# Shaping a nanobody against a YjgF-like protein

Target, a YjgF-like protein from Geoglossaceae: MSALAHVTPPGSAPPYKDLFSNATIVPSGAKLAFISSQWACDSEGNLIEGGKGDYKAQAKKTWENIMIILKGLGCGMKDVAFKKNCFVEFSDDIAKVCIEGALEAIGPEEAEYFFKSANSYGGYAHFHKPDVLFMVDIVVALPN

Starting nanobody: EVQLVESGGGLVQAGGSLRLSCVASGIGYNLNSMAWYRQPPGNERDWVATIINDDLFYADSVKGRFTVSRDNAKNTLYLQMNSLEPEDTATYYCWDMKRNIWGQGTLVTVSS

Co-folded model of the target and the binder:
């Protein structure tokens, strides 16, 4: 069960398509972990084979990489307070295929919380590697 | 209390079609955040499809063959499964994501 409170205060603009909450409240005394941008990086520091031009494949690998880090920190999706989804060329269709990639990468226990945290979706001109299409920045409230 | 009841499973030959239903009892009128998962024999549950409001999300393994729809007047979520393959053999579950409520499952067996 998550210690985070995900809220959409009365009178605030409704979250777009119920894909997130307008705010996530972290309990007093929780440690915060700021996770460096994750992307579809293989074990050698390169973009995965088959990832060029493929948002969904990159999103799936990105979320696999994130789940490894969350497990290593002793936490899970229930502990994610904020996600910043970064795209080269944002559109609703690109966001949808990236969500599909994420849902293929995570289990149902993680999927329960995936759409609850505060989120940002935004476009970038490019990242520091030209074939990278998708990155995620994450803030986590570590469990006690 | 809310219950979800799946039906429509059964034995079908490869290449065939089935339509699964998930009826929500005790709920008002809104199936806004729902998903289908499946559990192949001896395996973990795999994601199949998700509907959030009017947005549809599909696993690669089913995209183009399976379609989610819902009828809010009947409190029913549907999964239309076409071009079935033996690898689609599984128990299929509907899931209310916001309430974290699962149905009991309905078995689909696809023979070669």
């Amino acid at each position: 069960m998550s210690a985070l409170a995900h809220v959409t205060p009365p009178g605030s603009a409704p979250p777009y398509k119920d894909l997130f909450s307008n705010a996530t409240i972290v309990p007093s005394g929780a440690k915060l972990a700021f996770i460096s941008s994750q992307w579809a990086c293989d074990s050698e520091g390169n973009l995965i084979e088959g990832g060029k031009g493929d948002y969904k494949a990159q999103a799936k690998k990105t979320w696999e990489n994130i789940m490894i880090i969350l497990k290593g920190l002793g936490c899970g999706m229930k502990d994610v307070a904020f996600k910043k989804n970064c795209f080269v060329e944002f559109s609703d269709d690109i966001a949808k295929v990236c969500i599909e990639g994420a849902l293929e990468a995570i289990g149902p226990e993680e999927a329960e919380y995936f759409f609850k945290s505060a989120n940002s979706y935004g476009g970038y001109a490019h990242f520091h590697k030209p074939d990278v299409l998708f990155m995620v920045d994450i803030v986590v409230a570590l469990p006690n | 209390e809310v219950q979800l009841v799946e039906s429509g499973g059964g034995l079908v030959q490869a290449g065939g079609s089935l339509r699964l239903s998930c009826v929500a009892s005790g709920i008002g009128y809104n199936l806004n955040s729902m998903a289908w998962y499946r559990q192949p024999p001896g395996n973990e549950r795999d994601w199949v499809a998700t509907i959030i409001n009017d947005d549809l999300f599909y696993a690669d393994s089913v995209k183009g063959r399976f379609t989610v729809s819902r009828d809010n007047a009947k409190n029913t979520l549907y999964l239309q499964m076409n071009s079935l393959e033996p690898e689609d053999t599984a128990t299929y579950y509907c899931w209310d994501m916001k309430r974290n409520i699962w149905g009991q499952g309905t078995l689909v067996t696809v023979s070669s």

The site was mainly a helical stretch of the target from K96 to K116, together with helical K56 and a loop carrying K17, D18 and L19. It mixed hydrophobic side chains (L19, I99, L103, F115) with lysines and acidic residues. The starting binder met it with two complementarity-determining regions, CDR2 and CDR3, and with framework residues including Y37, W47 and W102.

All structures and binding outcomes here were predicted by a model, and none was measured experimentally. Residues are numbered sequentially along each chain, without an antibody numbering scheme. Each trial was compared with the parent sequence, the best design up to that point.

## 1. A59E

Relative to the parent sequence, A59E in CDR2 greatly weakened the predicted association with the target. Alanine had rested against target E104, whereas the variant could not be placed with confidence. Repulsion between neighbouring carboxylates was a likely cause. Alanine was kept.

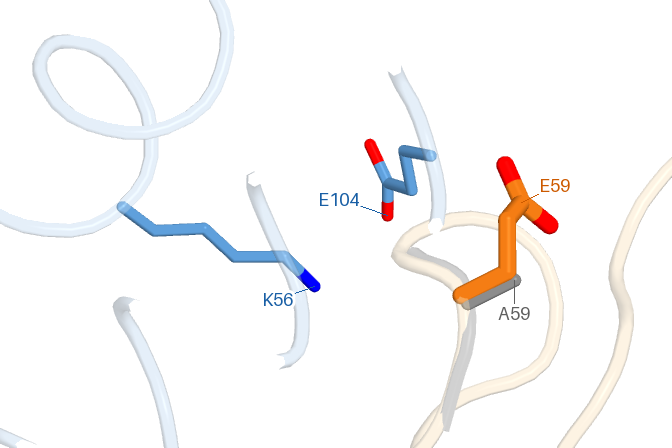
A59E beside target K56 and E104, with the old side chain in gray, the new one in orange and target residues in blue. In every panel, a dashed line is a polar contact in that particular model; only those that persist from model to model count as bonds in the text.

## 2. N53A

Variant N53A, in CDR2, was predicted to be affinity-preserving. Asparagine had hydrogen-bonded to the backbone of target K17, which alanine only grazed, while binder N32 gained a hydrogen bond to target D18. The original bond therefore seemed dispensable or replaceable. The parent sequence stayed unchanged.

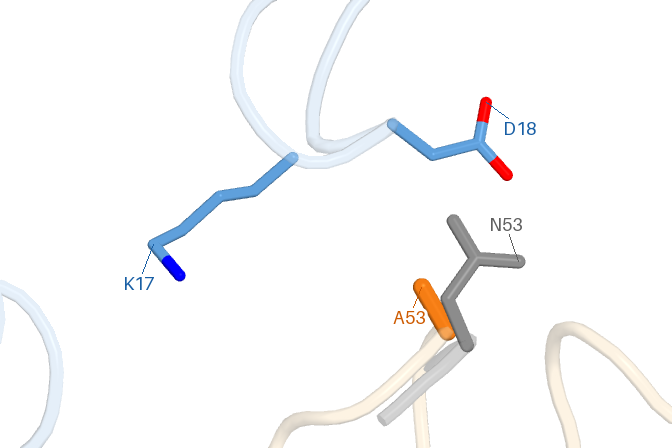
N53A near target K17 and D18.

## 3. T50F

T50F in CDR2 left the nanobody a far weaker binder in the prediction. Threonine had lightly touched target L103, and phenylalanine gave no reliable binding arrangement. Although a neighbouring leucine can favor a hydrophobic partner, there was probably too little room for a ring. The replacement was dropped.

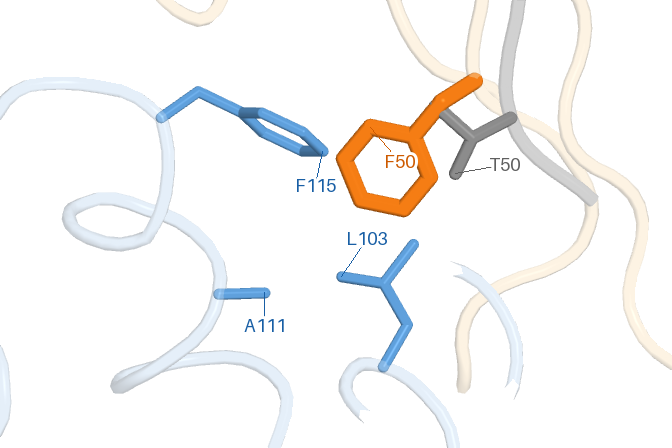
T50F with target L103, A111 and F115.

## 4. N53H, Y58P and A59T

When N53H, Y58P and A59T were introduced into CDR2, the computed verdict for binding was severe impairment. The original residues had bonded to the backbone of target K17, bonded to target K56 and E100, and packed against target E104, respectively. No convincing complex remained, and the set was discarded.

Binder Y58 had made its hydrogen bonds through its backbone. Proline lacks an amide hydrogen and restricts backbone shape, so it was a plausible culprit, but its effect was not isolated.

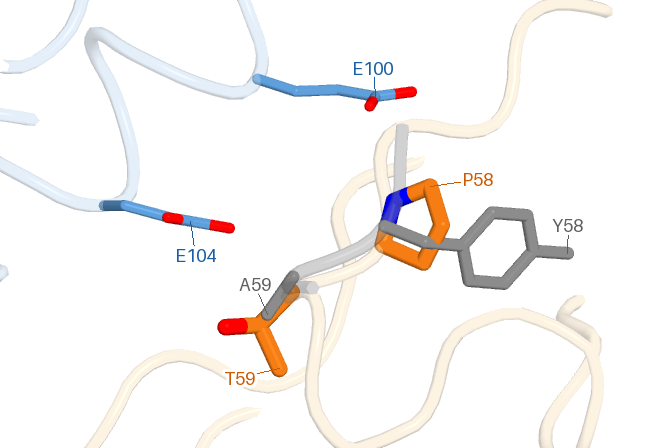
Y58P and A59T beside target E100 and E104.

## 5. S33R

Compared with the parent sequence, S33R in CDR1 greatly strengthened the modelled association. Serine had made no lasting contact with the target. Arginine formed a salt bridge with target D18 and a hydrogen bond to its backbone. A long, positive side chain apparently reached an acidic surface that serine could not. S33R was carried forward.

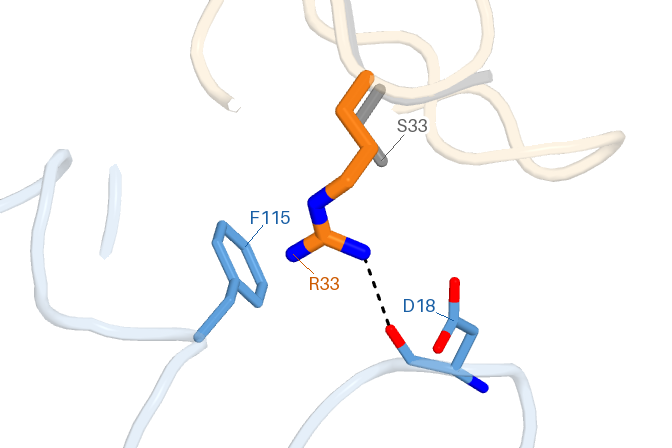
S33R with target D18 and F115.

## 6. N53Q, L56K and N100Y

The variant combining N53Q and L56K in CDR2 with N100Y in CDR3 was classed as affinity-preserving by the prediction. Binder positions 53 and 56, previously in marginal contact, gained hydrogen bonds to target D18 and K96, respectively. Tyrosine exchanged the asparagine's bond to target E112 for one to the backbone of target E109.

Elsewhere, binder R33 gained a salt bridge with target E112, while binder W95 lost its packing on target A111 and E112. Gains and losses may have cancelled, and the set was not adopted.

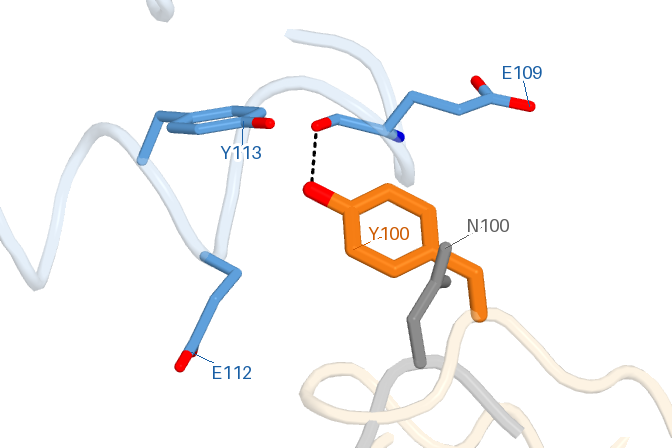
N100Y among target E109, E112 and Y113.

## 7. R33H

R33H in CDR1 made the nanobody a weaker predicted binder. Histidine hydrogen-bonded to target D18 and packed against it, but the salt bridge was gone. Being shorter and mostly neutral, it probably complemented the acidic surface less well. Arginine stayed.

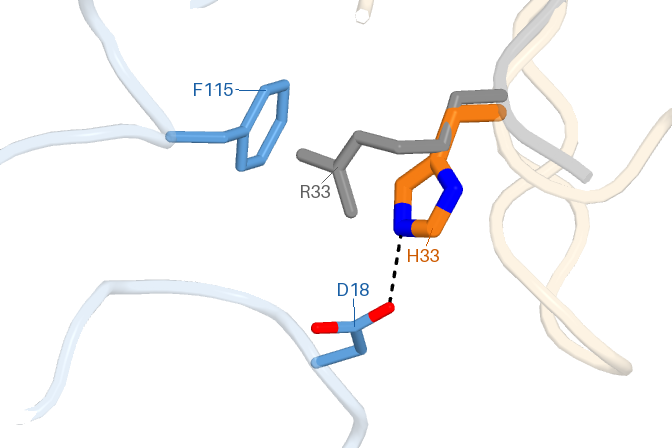
R33H next to target D18 and F115.

## 8. F57D

With F57D introduced in CDR2, the predicted verdict was a large impairment of binding. Phenylalanine had lain against target K96, I99 and E100, and the variant had no dependable placement. Aspartate likely both removed nonpolar packing and brought a negative charge close to target E100. It was rejected.

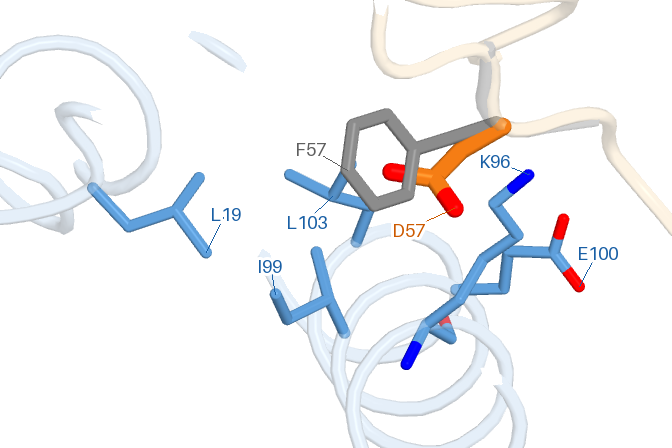
F57D, overlaid on the parent's pose, with target L19, K96, I99, E100 and L103.

## 9. L56Q

Relative to the parent sequence, L56Q in CDR2 did not appreciably alter the computed association. Leucine had only brushed target K96 and E100. Glutamine bonded to target K96 through its own backbone, an interaction that needs no particular side chain. Binder M97 gained packing on target A111, and binder D55 lost packing on target K17. Leucine was retained.

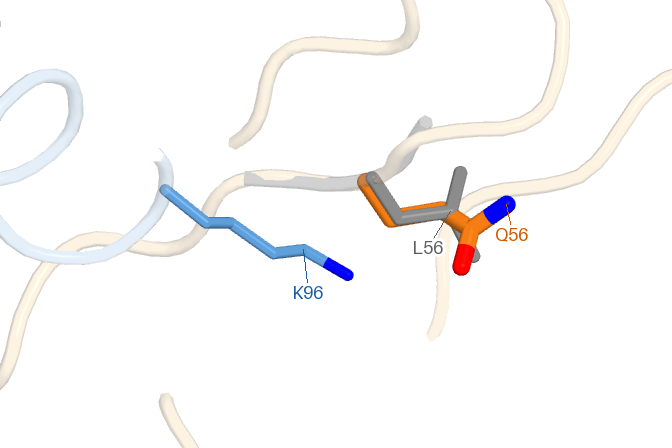
L56Q near target K96.

## 10. F57E

Variant F57E, in CDR2, was predicted to be strongly affinity-lowering. In place of the ring's packing on target K96, I99 and E100, there was no trustworthy complex. Glutamate's extra length over aspartate offered no rescue, suggesting that acidic chemistry did not suit this patch. Phenylalanine remained.

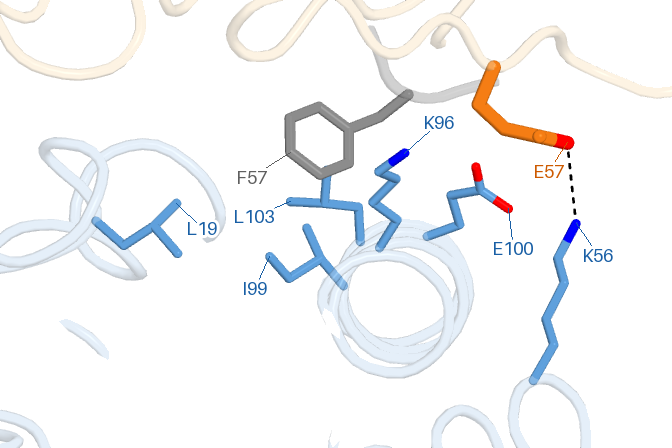
F57E with target L19, K56, K96, I99, E100 and L103.

## 11. R33I

R33I in CDR1 left a much weaker binder according to the model. Isoleucine scarcely reached target D18, losing both the salt bridge and the hydrogen bond. New contacts elsewhere, including a salt bridge from binder D55 to target K96, did not make up the difference. The milder loss with histidine suggested that polar bonding helped here and that positive charge with reach helped more. Arginine was kept.

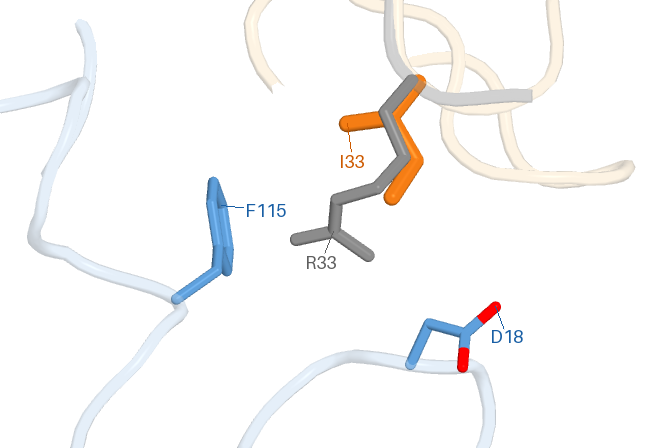
R33I beside target D18 and F115.

## 12. L56M

When L56M was introduced in CDR2, the modelled verdict for binding was essentially no change. As with glutamine, leucine's glancing contacts gave way to a hydrogen bond from the binder backbone to target K96. The side chain at this position appeared to matter little, and the parent sequence stood.

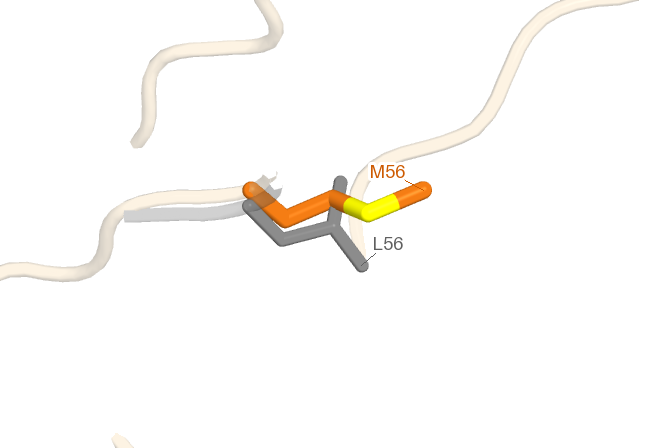
L56M, with no target residue near enough to be drawn.

## 13. A59Q

Against the parent sequence, A59Q in CDR2 left the predicted association about the same. Alanine lay at the edge of contact with target K56 and E104 in this parent, and glutamine packed on E104. Glutamine resembles glutamate in size, so the loss with A59E probably reflected charge, although the two trials had different parents. A59Q was not carried forward.

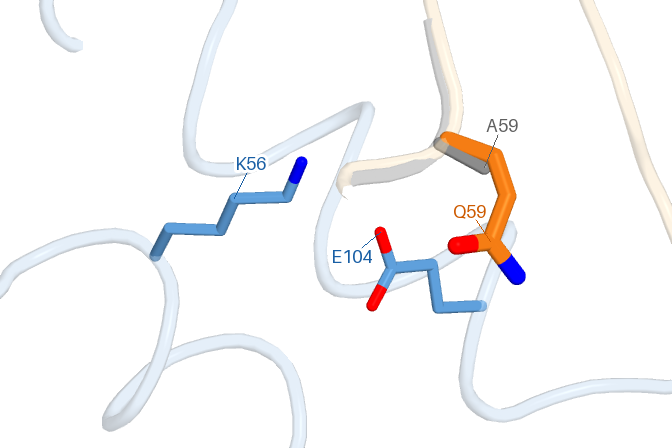
A59Q with target K56 and E104.

## 14. N100K

Variant N100K, in CDR3, was computed to be affinity-enhancing. Asparagine had bonded to and packed on target E112. Lysine instead formed a salt bridge with target E109 and both hydrogen-bonded to and packed against target Y113.

Binder R33 gained a salt bridge with target E112, and binder W95 traded packing on target A111 and E112 for a bond to the backbone of target P108. Added positive charge plausibly suited this acidic stretch. N100K joined S33R in the parent sequence.

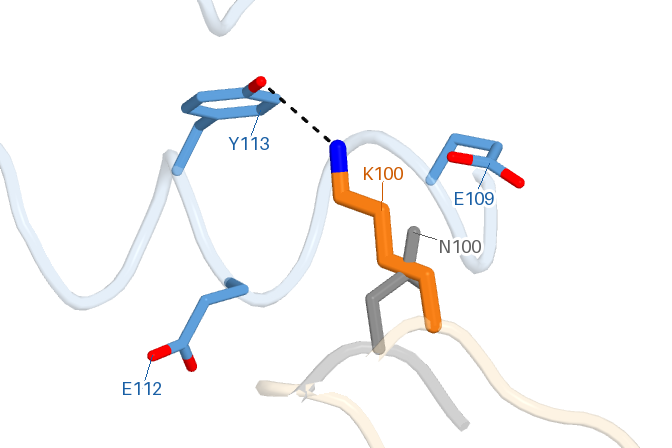
N100K among target E109, E112 and Y113.

## 15. R33Y, N53S and Y58F

R33Y in CDR1, with N53S and Y58F in CDR2, left the nanobody a weaker predicted binder. Tyrosine hydrogen-bonded to target D18 but lacked arginine's salt bridges to target D18 and E112. Serine gained a bond to target D18, and phenylalanine preserved the binder's backbone bonds to target K56 and E100. Binder K100 switched its salt bridge from target E109 to E112.

Losing the arginine was an explanation consistent with earlier trials, though the replacements were not separated. None was kept.

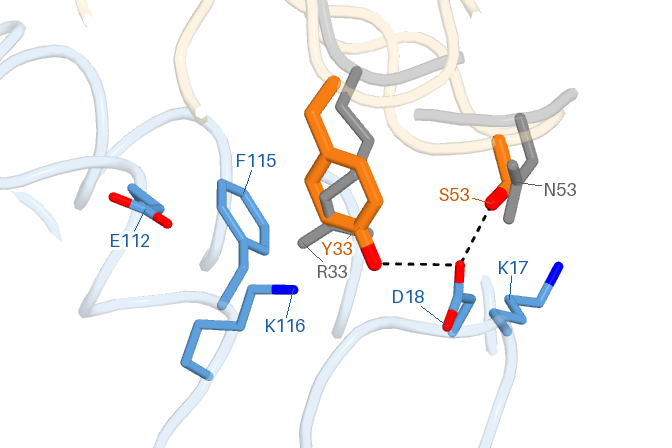
R33Y and N53S with target K17, D18, E112, F115 and K116.

## 16. M97R

Once M97R was introduced in CDR3, the expected effect on binding was severe impairment. Methionine had nestled against target A111, E112 and F115, and the arginine variant could not be positioned reliably. Despite the nearby glutamate, this spot probably required nonpolar packing and could not accommodate a bulky charged group. Methionine stayed.

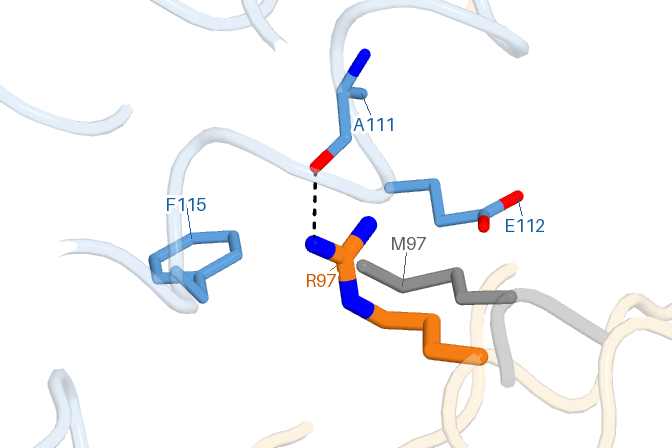
M97R beside target A111, E112 and F115.

## 17. I52V, D55N and K100R

Relative to the parent sequence, I52V and D55N in CDR2 with K100R in CDR3 strengthened the predicted association. Valine kept isoleucine's packing on target L19 and F115. Asparagine replaced aspartate's salt bridge to target K17 with a bond to that residue's backbone, and packed on target L19. Arginine gave up lysine's salt bridge and its contacts with target Y113, instead packing on target E109 and bonding to its backbone.

Binder R33 released target D18 and bonded to the backbone of target F115, while binder N53 took up the backbone of target D18 and binder F57 gained packing on target L19. A better overall fit may have outweighed the lost salt bridges, but no single replacement could be credited. All three were carried forward.

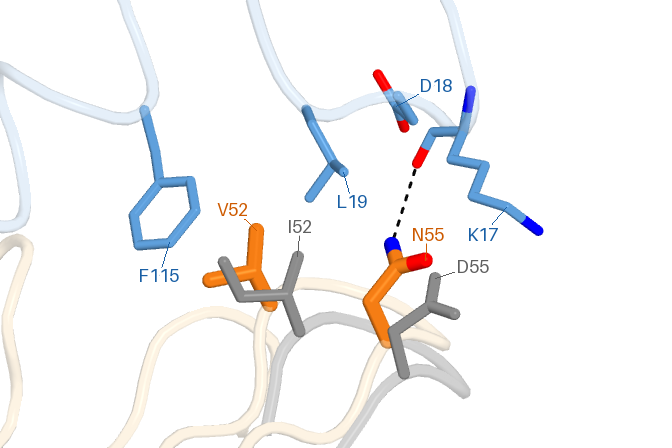
I52V and D55N with target K17, D18, L19 and F115.

## 18. F57W

Variant F57W, in CDR2, was modelled as affinity-lowering. Both rings packed on target L19, K96, I99, E100, L103 and F115, so these contacts did not explain the difference. Binder N53 lost its bond to the backbone of target D18, perhaps because the larger ring displaced the loop. Phenylalanine was retained.

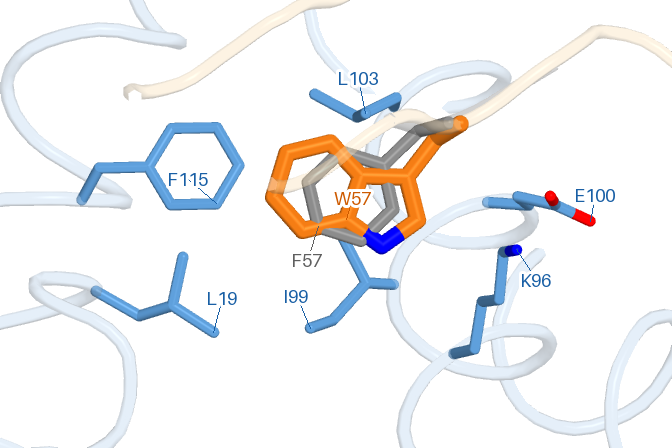
F57W among target L19, K96, I99, E100, L103 and F115.

## The final design and what the target wants

The best design came from trial 17 and was predicted to bind far better than the starting nanobody, from which it differed by S33R, I52V, D55N and N100R.

Final sequence: EVQLVESGGGLVQAGGSLRLSCVASGIGYNLNRMAWYRQPPGNERDWVATIVNDNLFYADSVKGRFTVSRDNAKNTLYLQMNSLEPEDTATYYCWDMKRRIWGQGTLVTVSS

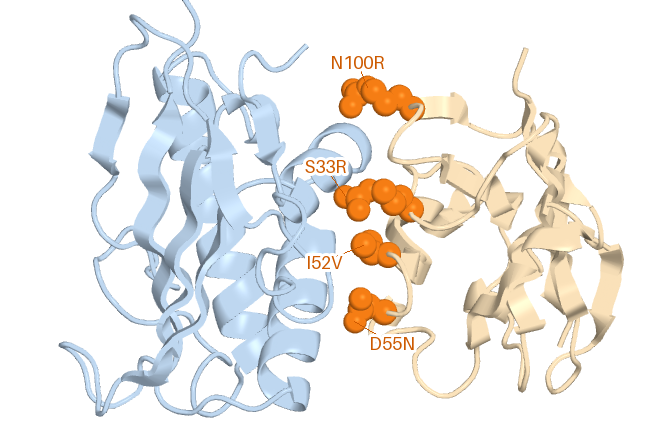
The final complex, with the target in pale blue, the binder in pale orange and side chains that differ from the start as orange spheres.

The predictions favored a closely fitted hydrophobic centre. Binder F57 and V52 met the patch around target L19 and F115, and binder M97 covered target A111, E112 and F115. In the unedited framework, binder W47 lay on target E100, L103 and E104, binder Y37 and W102 lay on target P108, and binder D60 and K63 formed salt bridges with target K56 and E100, respectively.

Around this centre, the predictions favored long, positive side chains facing acidic residues: arginine at binder position 33, within reach of target D18 or E112, and lysine or arginine at binder position 100, near target E109. Binder V52, N55 and R100 were supported only as a set. Binder positions 53 and 56 tolerated variation, and position 59 accepted neutral glutamine as well as alanine.

The predictions argued against acidic residues at binder positions 57 and 59, arginine at 97, loss of the arginine at 33, and the added bulk of phenylalanine at 50 or tryptophan at 57. Less certainly, they also disfavored proline at binder position 58, where the backbone bonded to the target.